# Mutating a nanobody against a Streptomyces I36 protein

The target was a peptidase inhibitor family I36 protein from Streptomyces.

Target sequence: MTSKRSKLSRTLAAVAITACSLFSASSTVAAQAGAPAAWECGEWSFCIYSGAGGTGSRLEMRDGVYDLGGVGGGVLDNNVHSVKNISGDAWCLYDYMGYEGLLTRIQDSYTGPISASIGEKVTSVQAC

Starting nanobody, numbered sequentially rather than by an antibody scheme: QVQLQESGGGLVQPGGSLRLSCAASGTDDDNYDLGWYRQAPGKERELVASIFSDGDIDYAESVEGRFTISRDNVKNTLYLQMNSLKPEDTAMYYCRDFWTDSWGQGTQVTVSS

Co-folded model of the target and the binder:
């Protein structure tokens, strides 16, 4: 007899409404998921990045790019600071469009930096 | 830091031979991607030959069949054997490490009678 009219149901309902502050915590977690992870690169691809450590603007390739100035708004033209090669082939970086002026060659399975003096000249890339 | 020092240049007659050497120091990495470049007066520096760590070798068309690139990993030395030299091979010759973008000081090759 006593438990039913414990009055707790009505007062607890009001207290439970004050716990809606907990809903704000859950929404803050979802807002933090926007930034992409470093080193994102699809299988069998060659990836170049404008930032160190696989960060910044990214271009993912399976075929050569004749002119980096003509893709993705040109943000990677003369602006490559790290690379990830999981393509199965070596890739060559070139100073001029059209695969001219070899700068360096990235072996398959390499993930890491390239020197700024090289990466800040890259205009075309292809499997070699 | 990689340091590169070329040697072996000189004056030769057309049809002669020279062997250039490039001594690499300041590195403990055996996986070099290396090349020989040359620059004639008033011209752009051009790649002559390259040798990669996987054993691939490339030559400029103008020297293929006459020049041979090689290296000795025990001595950390890059070589360019230049045969059948022509006056148009006259240039300053440089070696380069593709990974560090390091250059030597150059060695002069002059082919003239």
């Amino acid at each position: 007899m006593t438990s039913k009219r414990s009055k707790l149901s009505r007062t607890l309902a009001a207290v439970a409404i004050t716990a809606c502050s907990l809903f704000s915590a859950s929404s803050t977690v979802a807002a933090q998921a926007g930034a992409p992870a470093a080193w994102e690169c699809g299988e069998w691809s060659f990836c170049i990045y404008s930032g160190a450590g696989g960060t910044g603007s990214r271009l993912e390739m399976r075929d050569g790019v004749y002119d980096l100035g003509g893709v993705g708004g040109g943000v990677l033209d003369n602006n490559v600071h790290s690379v990830k090669n999981i393509s199965g082939d070596a890739w060559c970086l070139y100073d001029y469009m059209g695969y001219e002026g070899l700068l360096t060659r990235i072996q398959d399975s390499y993930t890491g930096p390239i020197s700024a003096s090289i990466g800040e000249k890259v205009t075309s890339v292809q499997a070699c | 830091q990689v340091q590169l020092q070329e040697s072996g240049g000189g004056l030769v007659q057309p049809g002669g031979s020279l062997r250039l050497s490039c001594a690499a120091s300041g590195t403990d990495d055996d996986n070099y991607d290396l090349g020989w470049y040359r620059q004639a007066p008033g011209k752009e520096r051009e790649l002559v030959a390259s040798i990669f760590s996987d054993g691939d070798i490339d030559y400029a068309e103008s020297v293929e069949g006459r020049f041979t690139i090689s290296r000795d990993n025990v001595k950390n030395t890059l070589y360019l054997q230049m045969n059948s030299l022509k006056p148009e091979d006259t240039a300053m010759y440089y070696c380069r490490d593709f990974w560090t973008d390091s250059w030597g000081q150059g060695t002069q090759v002059t082919v003239s009678s």

All structures here were modeled, and every effect on binding is a computed estimate that no experiment has tested.

## Design 1: aspartate 54 to proline

Mutating aspartate 54 to proline in the nanobody's CDR2 loop had a large negative predicted effect. Asp54 had formed a salt bridge with Arg105, on a strand of the target. Proline removed the charge and restricted the backbone, either of which could explain why the variant had no reliable binding pose.

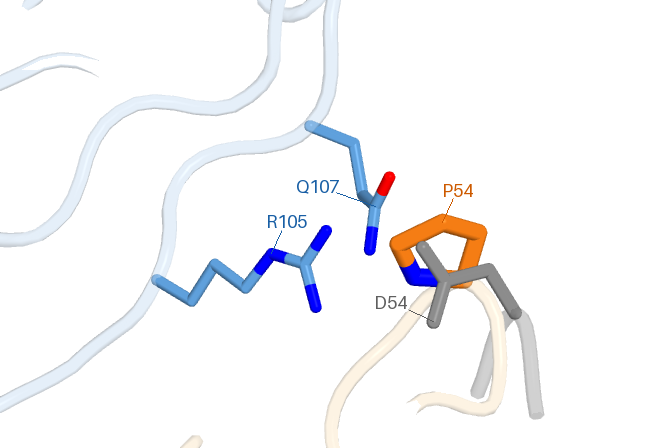
Aspartate 54 (gray, old) to proline (orange, new), laid onto the parent pose beside target Arg105 and Gln107 (blue). Only one of the repeated predictions is pictured each time, with dashes for its possible hydrogen bonds; the discussion ignores those that don't recur across predictions.

## Design 2: aspartate 54 to glycine

With aspartate 54 changed to glycine, the design scored far below the parent sequence, still the starting nanobody. The salt bridge to target Arg105 was no longer possible, and the binder's placement became uncertain. Since flexible glycine fared like rigid proline, the missing aspartate side chain seemed a likelier cause than stiffness.

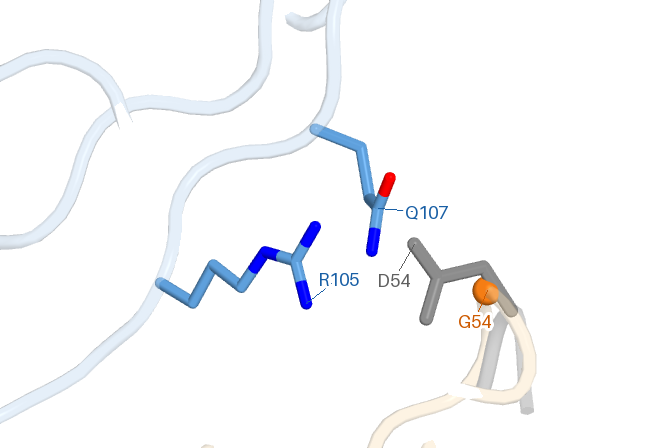
Aspartate 54 to glycine, overlaid on the parent pose with target Arg105 and Gln107.

## Design 3: aspartate 54 to tyrosine

The calculation strongly disfavored aspartate 54 to tyrosine. An aromatic ring can stack against arginine, but no dependable complex emerged to show one replacing the salt bridge to target Arg105. Three very different neutral residues had now ranked poorly, suggesting that this parent relied on the carboxylate.

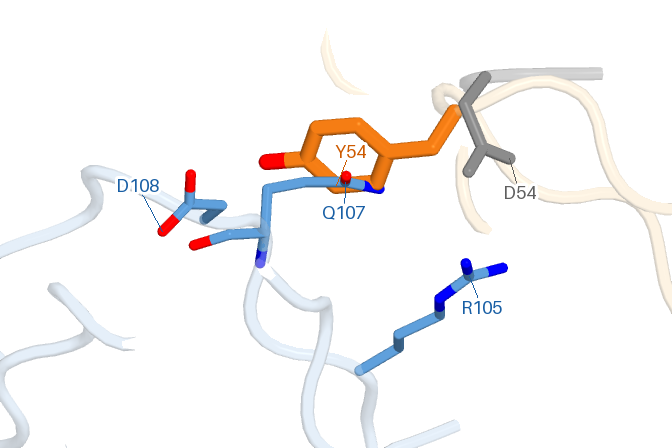
Aspartate 54 to tyrosine, placed on the parent pose near target Arg105, Gln107 and Asp108.

## Design 4: serine 53 to tyrosine

Changing serine 53 to tyrosine, also in CDR2, gave a design that ranked far worse. Ser53 had only grazed Gln107 in a target loop, and the variant could not be positioned with confidence. So faint a contact explained little, although a rigid ring may have been hard to accommodate.

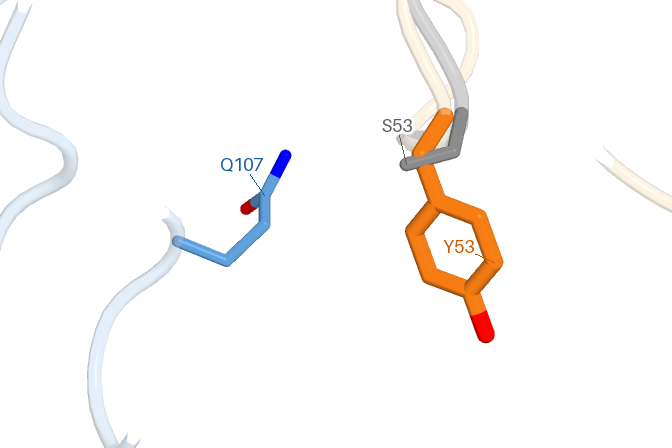
Serine 53 to tyrosine, superimposed on the parent pose beside target Gln107.

## Design 5: phenylalanine 98 to methionine

The predicted effect of phenylalanine 98 to methionine, in CDR3, was positive. Phe98 had rested against target Leu102. In a shifted pose, Met98 kept that hydrophobic contact and added a hydrogen bond from its backbone to target Thr104. The more flexible side chain may have let the main chain settle against the target strand. This design became the parent sequence.

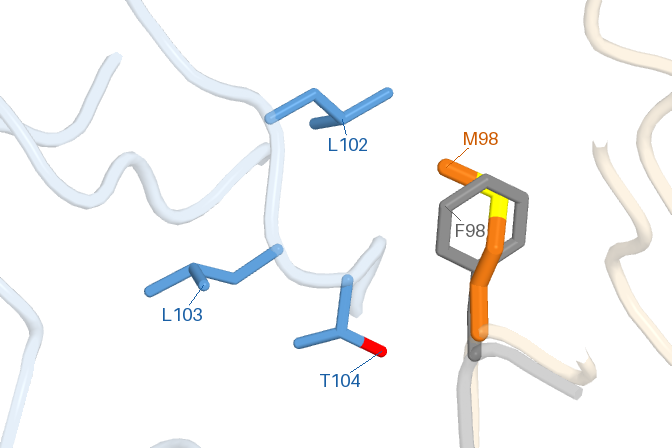
Phenylalanine 98 to methionine, with target Leu102, Leu103 and Thr104.

## Design 6: phenylalanine 52 to serine

The design carrying phenylalanine 52 to serine was predicted to bind much more weakly than the new parent. In CDR2, Phe52 had lain against target Leu102 and Arg105, whereas the serine variant lacked a credible pose. A small polar group probably could not cover the leucine and the arginine's long side chain as the ring had.

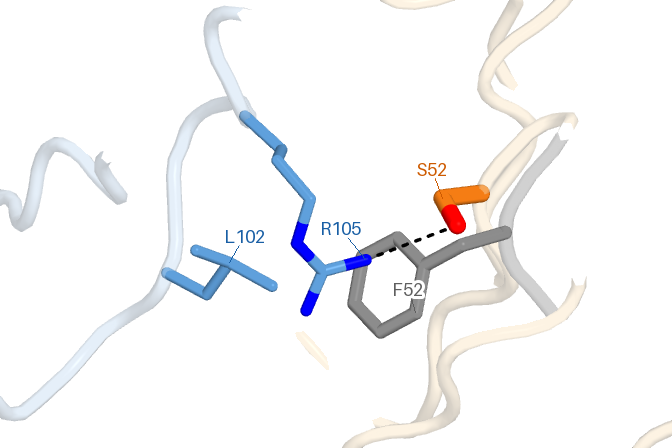
Phenylalanine 52 to serine, beside target Leu102 and Arg105.

## Design 7: arginine 96 to methionine

Arginine 96 to methionine, in CDR3, scored far below the parent sequence. Arg96 had formed a hydrogen bond with the backbone of target Leu103. Methionine offered much of arginine's length but no side-chain donor, and the binding arrangement became uncertain. The polar tip therefore appeared to matter.

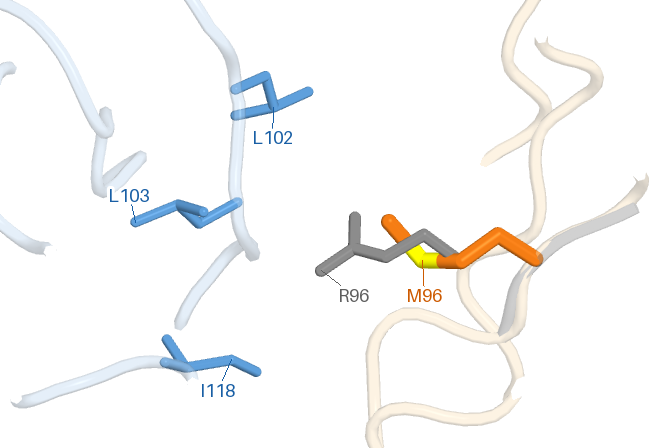
Arginine 96 to methionine, laid onto the parent pose with target Leu102, Leu103 and Ile118.

## Design 8: phenylalanine 52 to tryptophan

The calculation strongly favored phenylalanine 52 to tryptophan. The larger ring retained the contacts with target Leu102 and Arg105 and also reached Thr104. Together with the serine result, this suggested that the site rewarded a broad aromatic surface.

The pose also shifted. Binder Asp54 gave up its salt bridge to target Arg105 and settled against Gln107, while binder Asp58 gained a bridge to Arg105. Binder Met98 lost its contact with target Leu102. The benefit may thus have come from the rearrangement as well as the ring. Trp52 was carried forward with Met98.

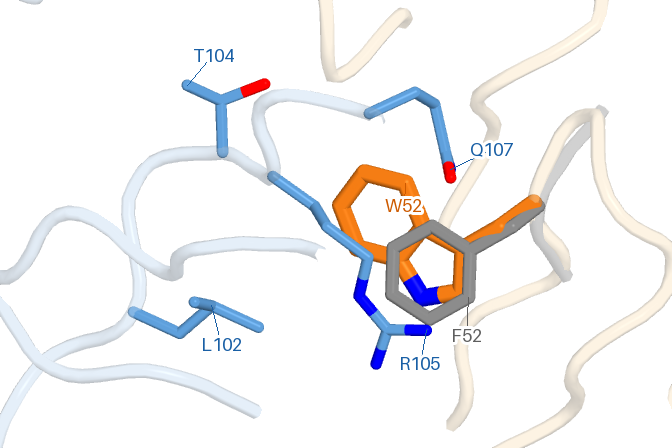
Phenylalanine 52 to tryptophan, with the old binder laid onto the new pose near target Leu102, Thr104, Arg105 and Gln107.

## Design 9: aspartate 101 to glutamate

Mutating aspartate 101 to glutamate in CDR3 had a strongly negative predicted effect. Asp101 had hydrogen-bonded to Ser117 and nestled against Ile118 in a helical part of the target. Glu101, one carbon longer, instead formed a salt bridge with target Lys121 as the pose moved. The new charge pair apparently did not make up for the shorter residue's close fit.

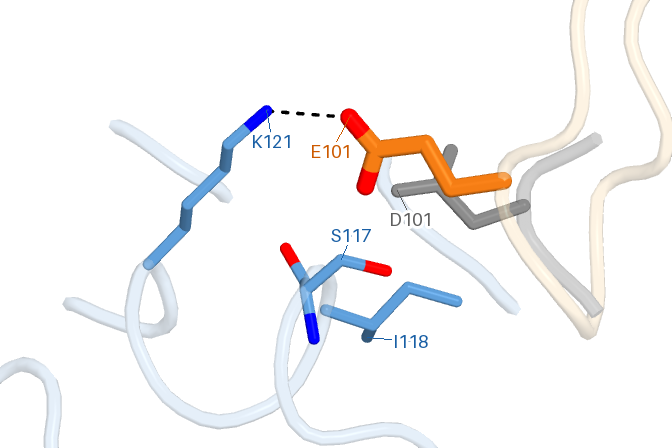
Aspartate 101 to glutamate, with target Ser117, Ile118 and Lys121.

## Design 10: tryptophan 99 to glutamate

Tryptophan 99 to glutamate ranked far worse than the parent sequence. This CDR3 tryptophan had pressed against target Ile106 and Tyr110, while its backbone hydrogen-bonded to Ser115. After a shift in pose, Glu99 made only glancing contact with target Thr104, Ser115 and Ile118. A charged side chain was probably a poor substitute for a large ring on that hydrophobic patch.

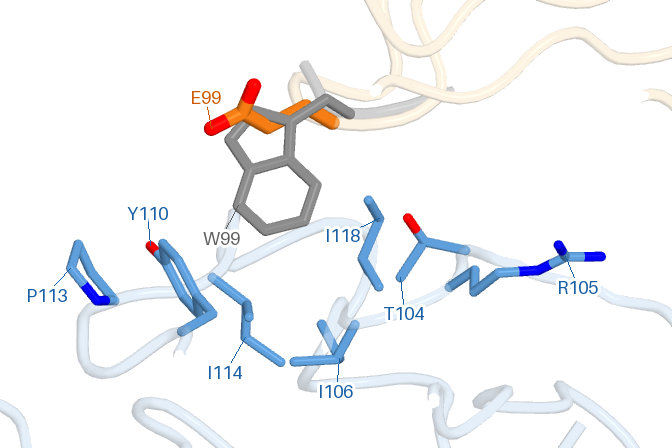
Tryptophan 99 to glutamate, among target residues including Thr104, Ile106, Tyr110 and Ile118.

## Design 11: methionine 98 to tyrosine

With methionine 98 mutated to tyrosine, the nanobody was predicted to bind far more weakly. Met98 had supplied a backbone hydrogen bond to target Thr104, and the variant had no well-defined placement. Both aromatic residues seen here ranked behind methionine, consistent with a ring hindering the backbone's approach.

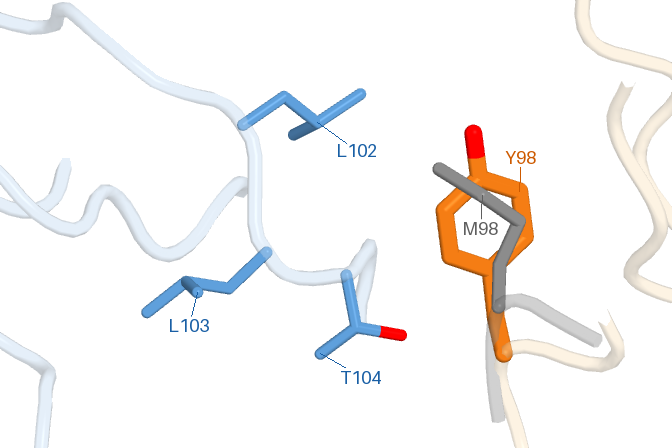
Methionine 98 to tyrosine, alongside target Leu102, Leu103 and Thr104.

## Design 12: tyrosine 32 to asparagine

Tyrosine 32 to asparagine, in CDR1, was heavily disfavored by the calculation. Tyr32 had made no consistent contact with the target, yet its replacement left the complex uncertain. The contacts did not explain this result, though the ring might have supported the nanobody's own loops.

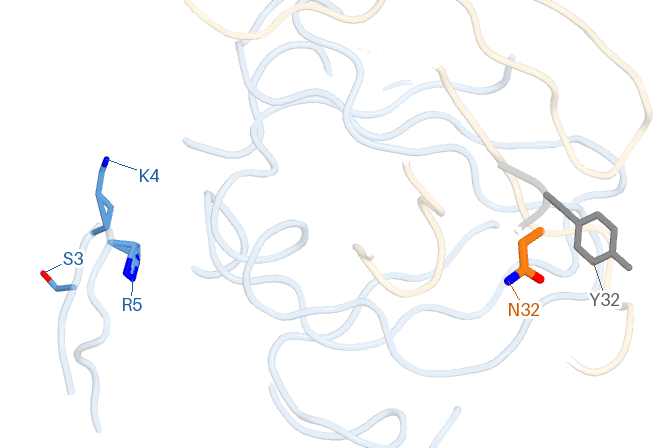
Tyrosine 32 to asparagine, shown with target Ser3, Lys4 and Arg5.

## Design 13: aspartate 58 to phenylalanine

The design with aspartate 58 changed to phenylalanine scored far below its parent. In CDR2, Asp58 had paired with target Arg105. Phe58 instead lay against target Pro113, Ile114 and Ser115 in a different binding pose. Losing the salt bridge may have undermined the earlier arrangement, and the new contacts did not appear to compensate.

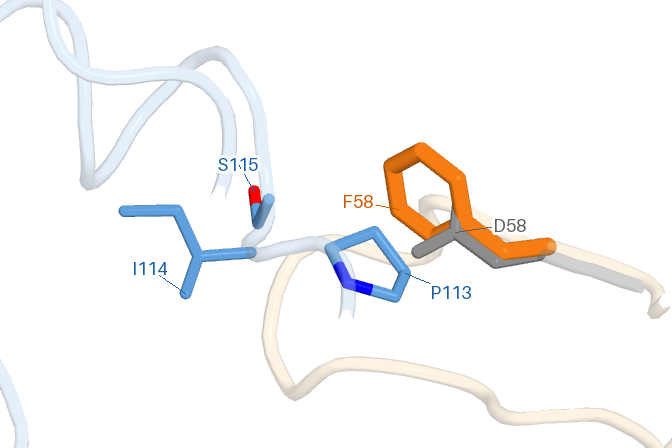
Aspartate 58 to phenylalanine, with the old binder overlaid on the new pose beside target Pro113, Ile114 and Ser115.

## Design 14: aspartate 101 to phenylalanine

For aspartate 101 to phenylalanine, the predicted effect was large and negative. A ring might have suited target Ile118, but it could not reproduce aspartate's hydrogen bond to Ser117, and no trustworthy pose was found. Taken with glutamate, this pointed to a need for a short polar side chain.

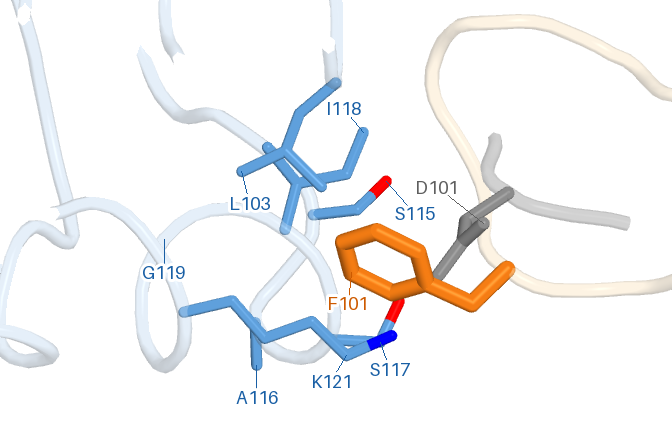
Aspartate 101 to phenylalanine, laid onto the parent pose near target residues including Ser117, Ile118 and Lys121.

## Design 15: serine 53 to threonine

Serine 53 to threonine ranked much worse than the parent sequence. Ser53 still only brushed target Gln107, yet adding a methyl group left the binder without a convincing placement. The contacts offered no clear cause, although branching next to the backbone may have disturbed CDR2.

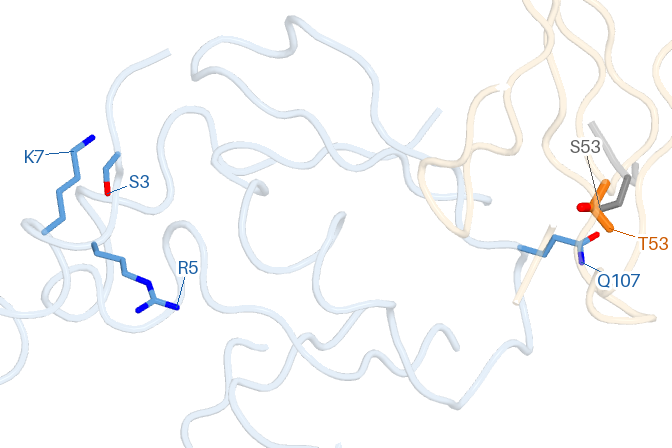
Serine 53 to threonine, with target Ser3, Arg5, Lys7 and Gln107.

## Design 16: serine 53 to arginine

The design carrying serine 53 to arginine was predicted to bind more tightly than its parent. Where serine had scarcely reached target Gln107, arginine lay against it. A long, flexible chain may have made that contact without the bulk near the backbone of threonine or tyrosine, although tyrosine was tried in an earlier parent. Arg53 was kept.

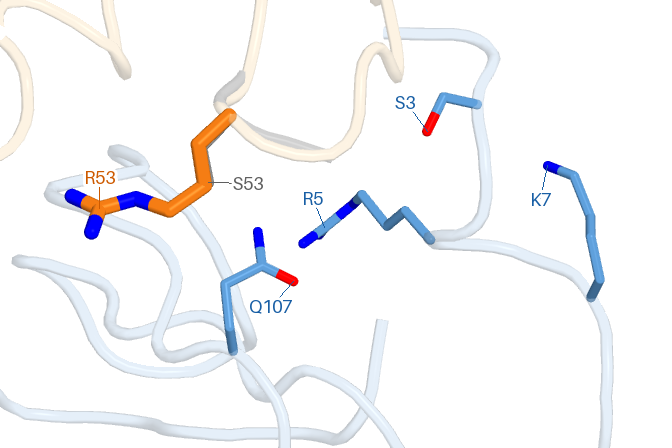
Serine 53 to arginine, with target Ser3, Arg5, Lys7 and Gln107.

## The resulting nanobody

Design 16 was the best overall and ranked far better than the starting nanobody, with a confidently modeled interface. It combined phenylalanine 52 to tryptophan, serine 53 to arginine and phenylalanine 98 to methionine.

Final sequence: QVQLQESGGGLVQPGGSLRLSCAASGTDDDNYDLGWYRQAPGKERELVASIWRDGDIDYAESVEGRFTISRDNVKNTLYLQMNSLKPEDTAMYYCRDMWTDSWGQGTQVTVSS

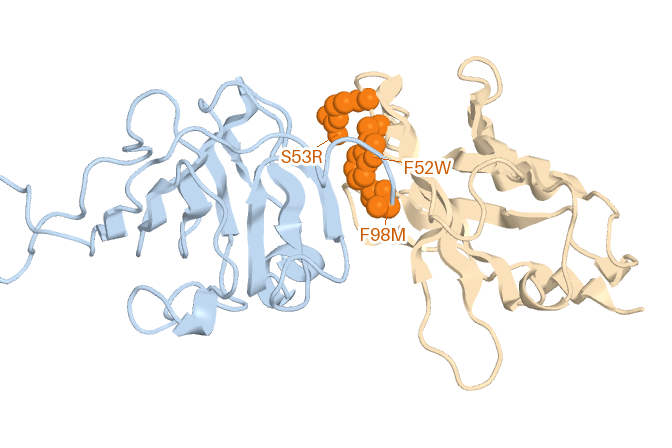
The whole final complex, with the target pale blue, the binder pale orange and the side chains that differ from the start as orange spheres.

## What this target wanted from a binder

In CDR2, the predictions favored a broad aromatic residue at position 52, covering target Leu102, Thr104 and Arg105, and a long, flexible one at 53, reaching target Gln107. Binder Asp56 and Asp58 supplied negative charge around target Arg105, although Asp56 was never varied. Binder Asp54 ended against target Gln107 and was preferred to every replacement tried while it still bridged to Arg105.

In CDR3, they favored arginine at 96 as a hydrogen bond donor to the backbone of target Leu103, and flexible methionine at 98, with its own backbone bonded to target Thr104. Position 99 suited a large ring against target Ile106 and Tyr110, and position 101 a short aspartate beside target Ser117 and Ile118.

The calculations argued against neutralizing binder Asp54, Asp58 or Arg96, exchanging the rings at 52 or 99 for smaller polar groups, enlarging Asp101, placing a ring at 98, or putting threonine or tyrosine at 53. They also favored keeping binder Tyr32, even though it had no steady contact with the target.